# Nanobody variants against an Erysipelothrix HAD-IB family phosphatase

Our target was a HAD-IB family phosphatase from Erysipelothrix, possibly a single domain of it.

Target sequence: MNVYDFDKTIYDGDCATDFFFFSIKRNPKLLLAIKKLPFSFLRFKMKTISRTTMKESLYQYVKHIDHLESEVNDFWREHNHKIKGWYQLQKDESDLIISASPEFLIRPICEELGVHWMASKLDTHSGLYDGNNCYGEHKVPRYREFFTDEMMDDFYSDSLSDTPLAKLAKKAYLVKGNEIREWPLPALLDNETIYD

Starting nanobody, numbered sequentially along the chain: QVQLVESGGGLVQAGDSLRLSCAASGLTISKYVMGWFRQAPGREREFVASIFGDSPNTYGTDSVKGRFAISRDNAKNTMYLQMNSLKPEDTAVYYCAANRYLHSPDEFDYWGQGTQVTVSS

Predicted structure:
């Protein structure tokens, strides 16, 4: 089974960011729901709140989207061309996508691709996470919910923050744009977690 | 119409073995993520084990590790849970469940009615 990160790995960009701007362009009044976001971002930079808490302030706009499922379908109709060509050529029905992006965005595109998925559980009615953000070392418990002893075959990510998950693969690859490299061996031997 | 029917439950002594079966209709188990869950009285339903793809690579919680084994027979469209070295704490209703895509043990789309397993000391 091959495992992939989504954003900047198999998708050209960041889908949560793309969806934010797509939504604001269609309904600028959504900005009113996040007028406290600059405060939350400053508090995050000052380390008085977590990244998760700061992202919850951002995701307040989502709960004010009328017909969210339809908006997400429209979004992917315009953005599914950003799935990278190298992935389209090698995708397989047994693939697993594991992403820090919210489930409400990841689920529809993964189901369109015909692949399995794990993502950050965000309640779209409250804008609050349910559990840990699916990022870095927190991807390991999510993988281990189903795969207690199995190693992945190949693992692909754009970020060394995924090194904890990369250590569970037979082979790991670092993706830069459309360039695929071997995962740096020093990172695999290092006992420290690296965050972006 | 999807149906999942569990069988093989019963009353047994501590240390005994049981094999549960989940016969599926309306879906092809080789195309689905198949799982076993259990619920003891007064407790939340917990994940036991799942099988996905060509390989049975998930053992459930630590409490069942090395004692329970999940398997399937694709020709019979049936999933199994082999339960060995049963303990009174394994007493629960056991459910089989199915989902088209693997994403979370809390969010399976299809559920069986359950089969009772009772382990006496």
């Amino acid at each position: 089974m091959n495992v992939y990160d989504f954003d900047k790995t198999i998708y050209d960009g960041d889908c949560a960011t793309d969806f934010f701007f797509f939504s604001i362009k269609r309904n600028p009044k959504l900005l009113l729901a996040i007028k406290k976001l600059p405060f939350s971002f400053l508090r995050f930079k000052m380390k008085t709140i977590s990244r998760t808490t700061m992202k919850e302030s951002l995701y307040q706009y989502v709960k004010h989207i009328d017909h969210l499922e339809s908006e997400v379908n429209d979004f992917w109709r315009e953005h599914n061309h950003k799935i990278k060509g190298w992935y389209q050529l090698q995708k397989d029905e047994s693939d697993l996508i594991i992403s820090a992006s919210p489930e409400f965005l990841i689920r529809p595109i993964c189901e369109e691709l015909g692949v399995h998925w794990m993502a950050s559980k965000l309640d779209t009615h409250s804008g609050l996470y349910d559990g840990n953000n699916c990022y870095g070392e927190h991807k390991v418990p999510r993988y281990r919910e189903f795969f207690t002893d199995e190693m992945m075959d190949d693992f692909y990510s754009d970020s060394l923050s995924d090194t904890p998950l990369a250590k569970l693969a037979k082979k790991a690859y670092l993706v830069k744009g459309n360039e695929i490299r071997e995962w740096p061996l020093p990172a695999l031997l290092d006992n420290e977690t690296i965050y972006d | 119409q999807v149906q999942l029917v569990e069988s093989g439950g019963g009353l047994v002594q501590a240390g005994d073995s049981l094999r549960l079966s989940c016969a599926a209709s309306g879906l092809t188990i080789s195309k689905y993520v198949m799982g076993w869950f259990r619920q003891a009285p007064g407790r939340e339903r917990e994940f036991v084990a799942s099988i996905f793809g060509d390989s049975p690579n998930t053992y459930g919680t630590d409490s069942v590790k090395g004692r329970f084994a999940i398997s399937r027979d694709n020709a019979k469209n049936t999933m199994y849970l082999q339960m060995n070295s049963l303990k009174p704490e394994d007493t629960a209703v056991y459910y089989c469940a199915a989902n088209r895509y693997l994403h979370s043990p809390d969010e399976f789309d299809y559920w069986g009615q359950g089969t009772q397993v009772t382990v006496s000391s």

Every structure and every effect on binding here was a computational prediction, not a measurement.

## P105L

We began in the binder's CDR3, where P105 rested against the target's helical residues E145 and F146. With the change to leucine, predicted binding was enhanced, and this variant became the parent.

L105 kept the same partners, while the binder's L102 picked up the target's L96. Leucine probably fitted against the F146 ring better, or losing proline freed the loop to settle.

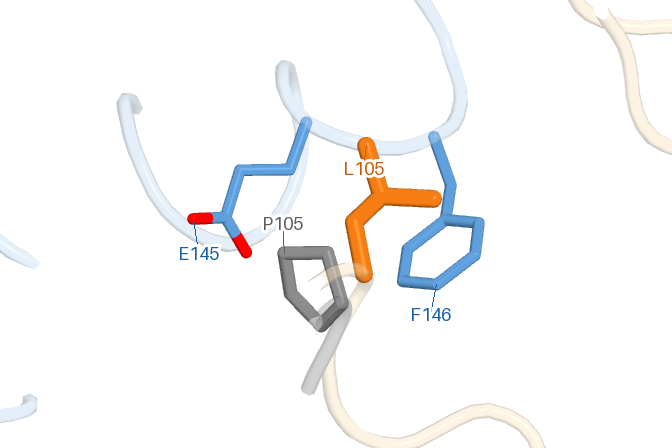
P105L beside the target's E145 and F146, with the old side chain gray, the new one orange and target residues blue. Each close-up shows one of several predicted models, with close polar atoms joined by dashes; the text follows the consensus of the predictions, so the two can differ.

## F52Y + L102R

In CDR2, F52 lay against the target's M1, H116 and F147. L102 touched the target's L96, H116, F146 and F147, and its backbone hydrogen-bonded to H116. Edited this way, the binder was predicted to bind far less strongly, so we kept the parent.

No reliable pose emerged. Arginine plausibly brought a charge into a greasy patch, though the tyrosine hydroxyl could also have contributed.

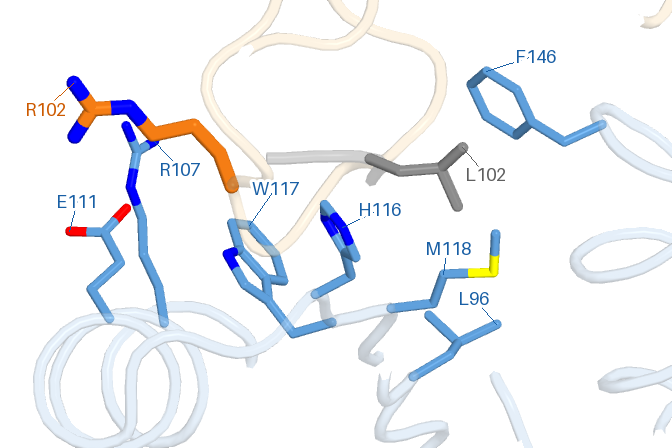
L102R laid onto the parent's pose, near target residues including L96, H116, W117 and F146.

## L102I + L105R

This variant changed L102, on the target's L96, H116, F146 and F147, together with L105, on E145 and F146. The pair left predicted binding about where it was and was not carried forward.

I102 kept H116, F146 and F147, lost L96, and made a backbone hydrogen bond with the target's W117. R105 still leaned on F146. Isoleucine presumably preserved the nonpolar fit, while arginine's long carbon stem may have stood in for leucine.

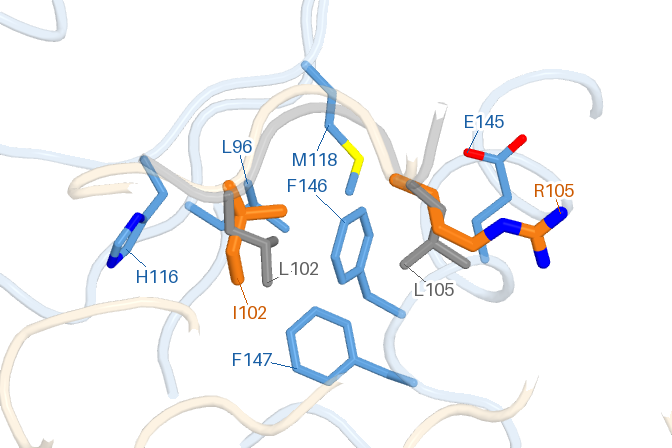
L102I + L105R with the target's L96, H116, M118, E145, F146 and F147.

## F52L + Y101L + S104Q + L105D

Here F52 had touched the target's M1, H116 and F147, and Y101 lay across E111 and G114 through W117. S104 only grazed the target's E145 and F146, where L105 packed. In the mutant, predicted binding was greatly diminished, and the parent stayed.

The model could not place the binder with confidence. Losing the Y101 ring and putting aspartate beside the acidic E145 were both plausible causes, but the changes could not be separated.

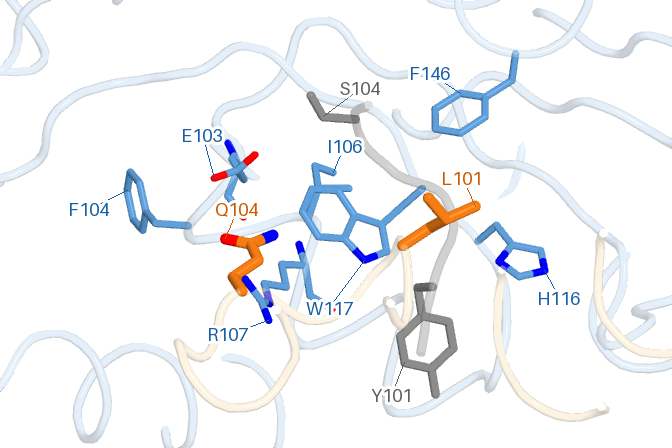
Y101L + S104Q laid onto the parent's pose, near target residues including E103, H116, W117 and F146.

## F52E + S55F

Next came a pair in CDR2: F52, on the target's M1, H116 and F147, and S55, which just brushed F147. This binder was expected to bind much less strongly and was set aside.

There was no trustworthy pose to inspect. Glutamate may have been costly to bury against methionine and aromatic rings, or phenylalanine too large for the serine's place.

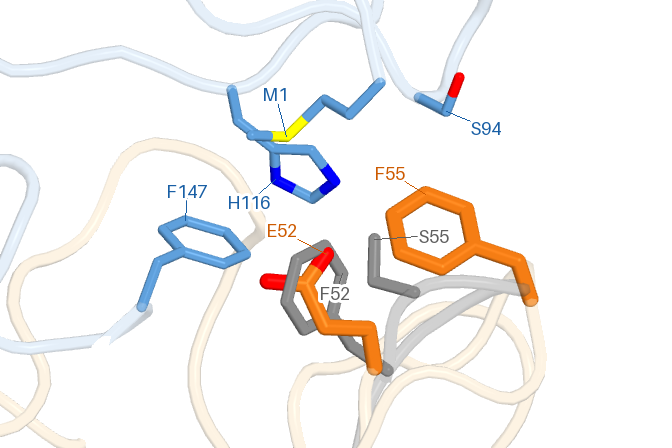
F52E + S55F laid onto the parent's pose, with the target's M1, S94, H116 and F147.

## S55Q + Y101T

S55 had only a glancing contact with the target's F147, whereas Y101 covered E111, G114, V115, H116 and W117. Placed in the parent, these changes shifted predicted binding very unfavorably, and we left them behind.

The pose became uncertain. Threonine seemed too small to cover the surface under the tyrosine, although S55Q could have shared the blame.

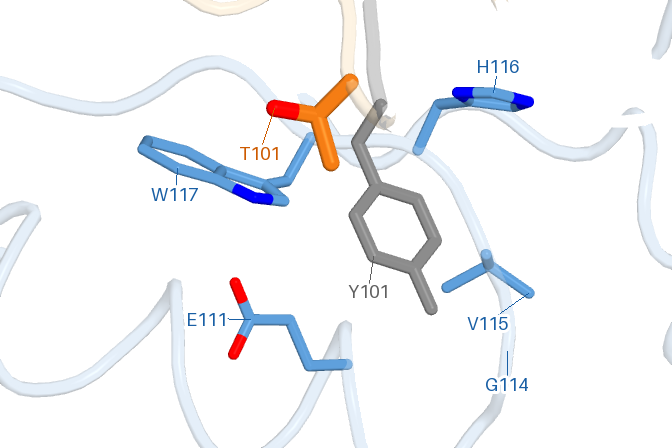
Y101T with the target's E111, G114, V115, H116 and W117.

## L102D

Now consider L102 alone, nestled among the target's L96, H116, F146 and F147. With aspartate there, predicted binding was sharply diminished, and the parent was retained.

No convincing complex formed, and this time a single change was responsible. Burying a carboxylate means stripping away its water, and this largely nonpolar site probably offered little in return. That reading also fitted the earlier variants carrying isoleucine and arginine here.

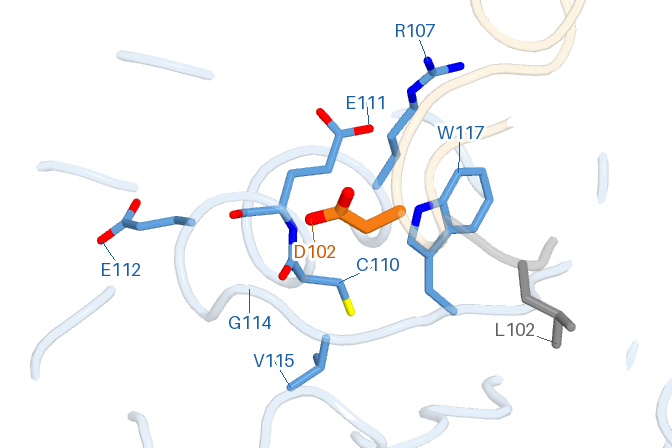
L102D laid onto the parent's pose, near target residues including R107, E111, V115 and W117.

## S50K + F52L + L105F + E107Y

In the parent, S50 grazed the target's F146, F52 met M1, H116 and F147, and L105 met E145 and F146. The binder's E107 formed a salt bridge with the target's K121 but also sat near the like-charged E103. So edited, the binder was predicted to hold the target far less strongly, and we discarded it.

Without a dependable pose, the cause stayed open. Lysine beside the F146 ring, crowding at position 105 and the lost salt bridge were all candidates.

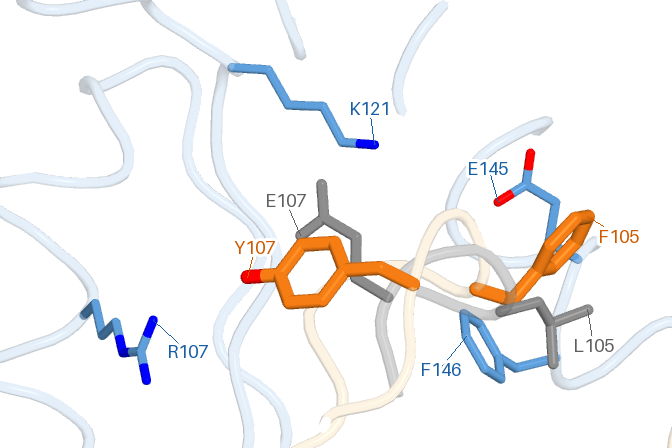
L105F + E107Y with the target's R107, K121, E145 and F146.

## Y101L

This variant changed only Y101, which spanned the target's helical E111, the G114–V115 loop and the strand residues H116 and W117. Leucine shifted predicted binding strongly in the unfavorable direction and was not kept.

The binder no longer had a well-defined pose. Being hydrophobic was evidently not enough: this surface seemed to need tyrosine's broad, flat ring, and perhaps its hydroxyl. This change alone could have explained the earlier variant that included it.

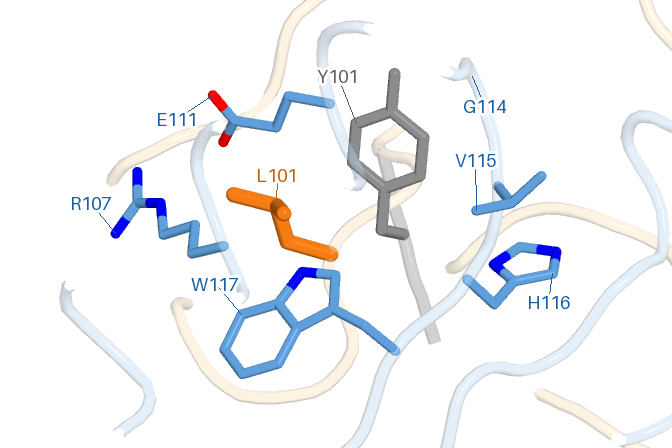
Y101L with the target's R107, E111, G114, V115, H116 and W117.

## H103Y + L105P

The binder's H103 rested on the target's W117 and hydrogen-bonded through its backbone to R142, while L105 touched E145 and F146. The mutant's predicted binding was severely diminished, so the parent stood.

No pose could be trusted. Proline had supported one in the starting design, so suspicion fell on tyrosine being too bulky at 103. Still, this variant also gave up the gain from leucine.

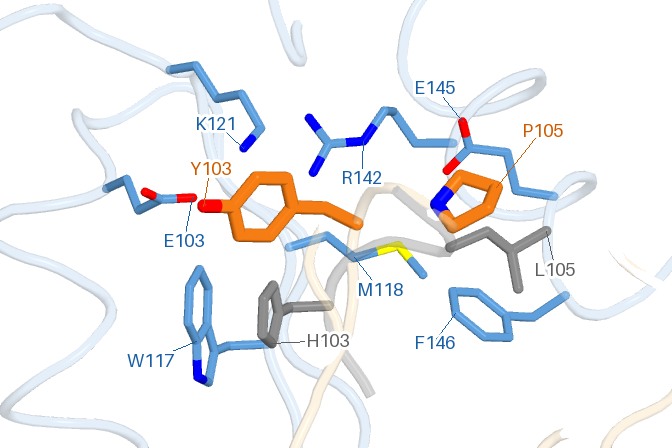
H103Y + L105P laid onto the parent's pose, near target residues including W117, R142, E145 and F146.

## T58V + Y59E

Back in CDR2, T58 skimmed the target's E145 through T148, and Y59 lightly touched T148. With both changed, the binder was expected to bind about as strongly, and we stayed with the parent.

Neither new residue made a lasting contact, and the binder's L102 lost the target's L96. The old side chains had apparently contributed little.

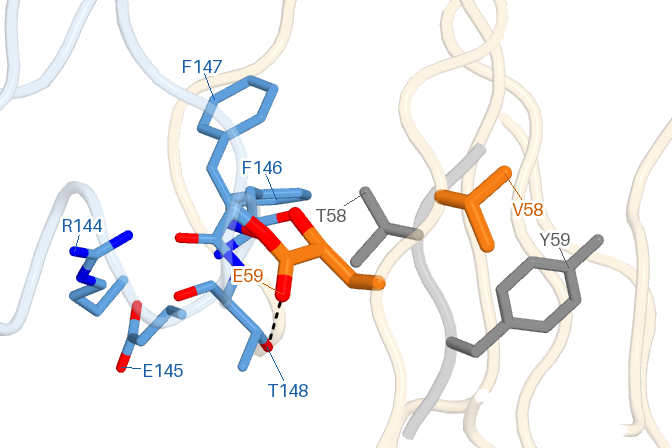
T58V + Y59E with the target's R144 through T148.

## Y59Q + L105I

This pair changed Y59, in light contact with the target's T148, and L105, on E145 and F146. Together they shifted predicted binding favorably and gave us a new parent.

Q59 hydrogen-bonded to the target's backbone at R144 and E145. I105 kept its packing and added a hydrogen bond from its backbone to E145. Elsewhere, the binder's V33 reached the target's F146, S55 hydrogen-bonded to E150, and N57 to the E145 backbone.

Glutamine's amide can donate hydrogen bonds to backbone carbonyls at a helix end, which glutamate's carboxylate cannot. That may have mattered, but neither change was tested alone.

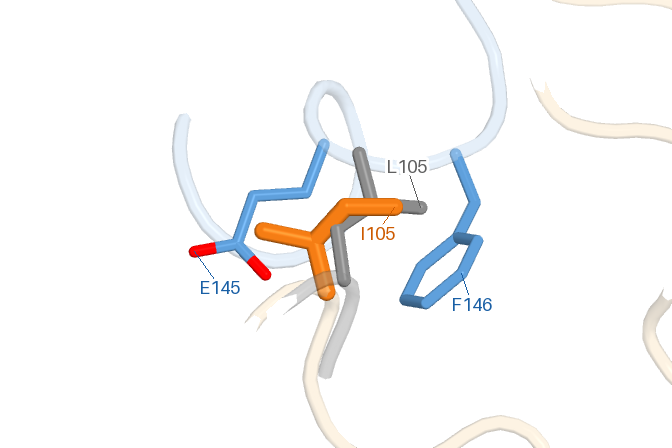
L105I beside the target's E145 and F146.

## S50W + F52L + N99M + E107D

In this parent, S50 brushed the target's F146, and F52 packed against H116 and F147. N99 had no stable contact, and E107 sat near the target's acidic E103. Predicted binding of the mutant was enhanced, and all these changes were carried forward.

W50 packed against the target's F146 and F147 and hydrogen-bonded to the F146 backbone. L52 kept only H116, M99 grazed F146, and D107 remained near E103. The binder's F47 and Q59 also engaged F146, and K65 formed a salt bridge with the target's D149. The contacts from V33 and S55 were lost.

Tryptophan offers both a wide ring and a hydrogen-bond donor, and the smaller leucine may have made room for it. That could explain why F52L was accommodated here but not in earlier combinations, though the credit belonged to the set.

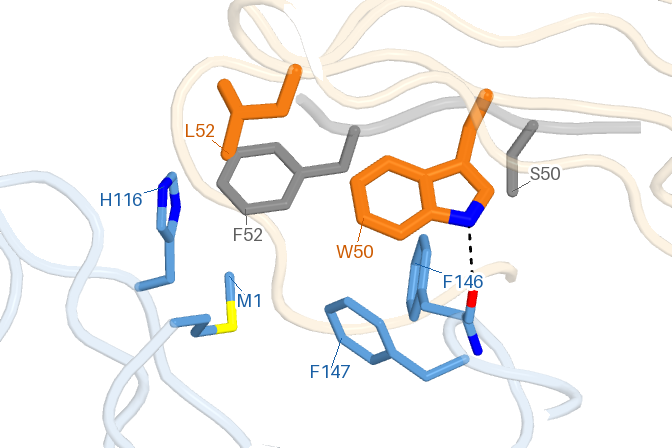
F52L + S50W with the target's M1, H116, F146 and F147.

## N57F + I105E

The binder's N57 now only skimmed the target's F146, F147 and E150, while I105 packed on E145 and F146. After these changes, it was predicted to bind far less strongly, and we kept the parent.

The model found no secure pose. As with aspartate earlier, an acid at 105 may have repelled E145, but the bulk of F57 could not be excluded.

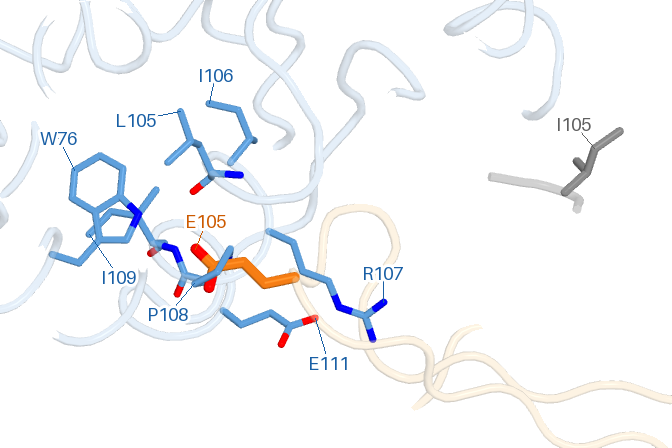
I105E laid onto the parent's pose, near target residues including W76, I106, R107 and E111.

## W50S + Q59Y + H103L + I105R

W50 and Q59 both packed on the target's F146 and hydrogen-bonded to its backbone, with W50 also reaching F147 and Q59 reaching T148. H103 contacted the target's W117 and R142, and I105 met E145 and F146. Placed in the parent, the changes moved predicted binding very unfavorably and were dropped.

The pose was again unresolved. Arginine at 105 had been tolerated in another setting, so the likelier causes were the weakened hold around F146 and the missing histidine.

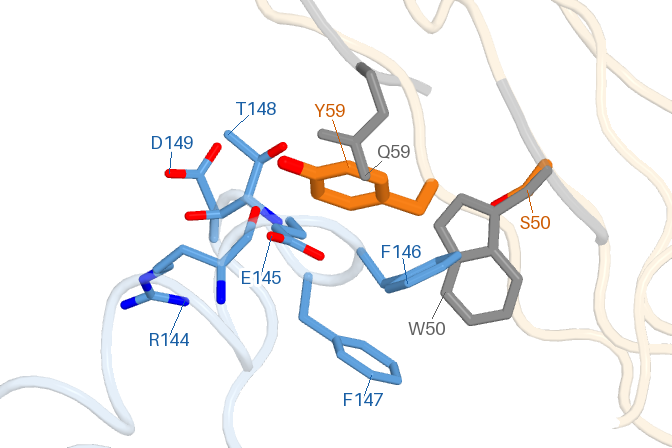
Q59Y + W50S laid onto the parent's pose, with the target's R144 through D149.

## Q59W + Y101R + L102Y + I105R

Q59 engaged the target's F146 and T148, and Y101 covered E111 and G114 through H116. L102 packed on H116, F146 and F147, with backbone hydrogen bonds to H116 and W117, and I105 touched E145 and F146. Predicted binding of this mutant was greatly diminished, leaving the parent in place.

No credible pose remained. Replacing Y101 may have sufficed, and tyrosine may have overfilled the site at 102, but neither was isolated here.

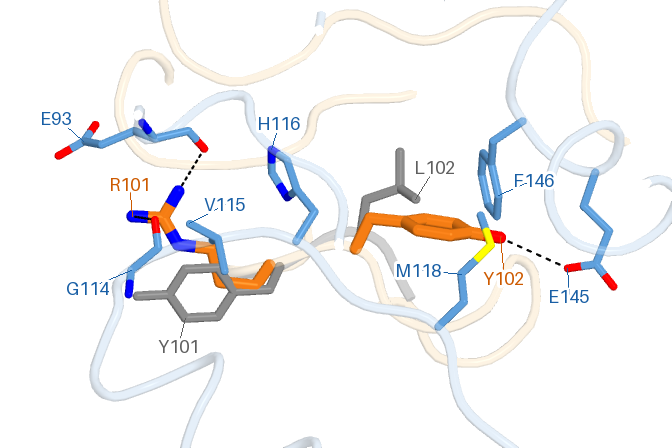
L102Y + Y101R near target residues including G114, V115, H116, M118 and F146.

## What the predictions favored

The best design carried S50W + F52L + Y59Q + N99M + P105I + E107D relative to the start. It was predicted to bind far better, with moderate confidence in its interface.

Final sequence: QVQLVESGGGLVQAGDSLRLSCAASGLTISKYVMGWFRQAPGREREFVAWILGDSPNTQGTDSVKGRFAISRDNAKNTMYLQMNSLKPEDTAVYYCAAMRYLHSIDDFDYWGQGTQVTVSS

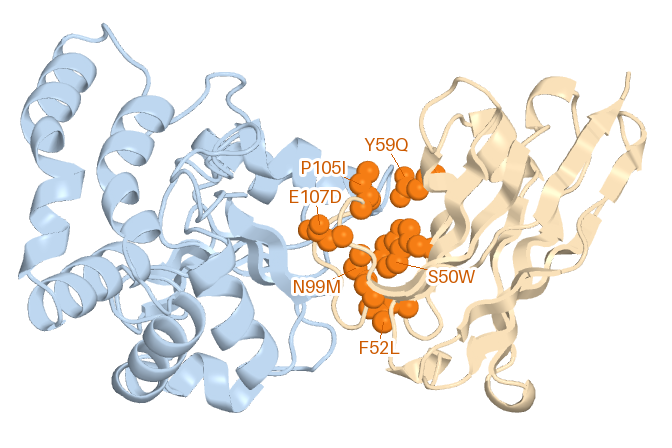
The whole final complex, with the target pale blue, the binder pale orange and side chains that differ from the start as orange spheres.

So what did this target want? The predictions favored surrounding its F146 and F147 with nonpolar side chains: the binder's F47, W50, I105 and F108, plus leucine or isoleucine at 102. Along the target's H116–W117 strand and the neighboring loop, they favored tyrosine at 101, histidine at 103 and, alongside W50, leucine at 52.

For polar contacts, the favored design used Q59 to reach the target's F146 backbone and T148. The binder's K65 paired with the target's D149, and its S104 and D106 with K121.

The clearest things to avoid were losing the Y101 ring and putting an acid at 102. The predictions also disfavored acids at 52 or 105, arginine or tyrosine at 102, and replacing H103, although those changes were only seen in combination.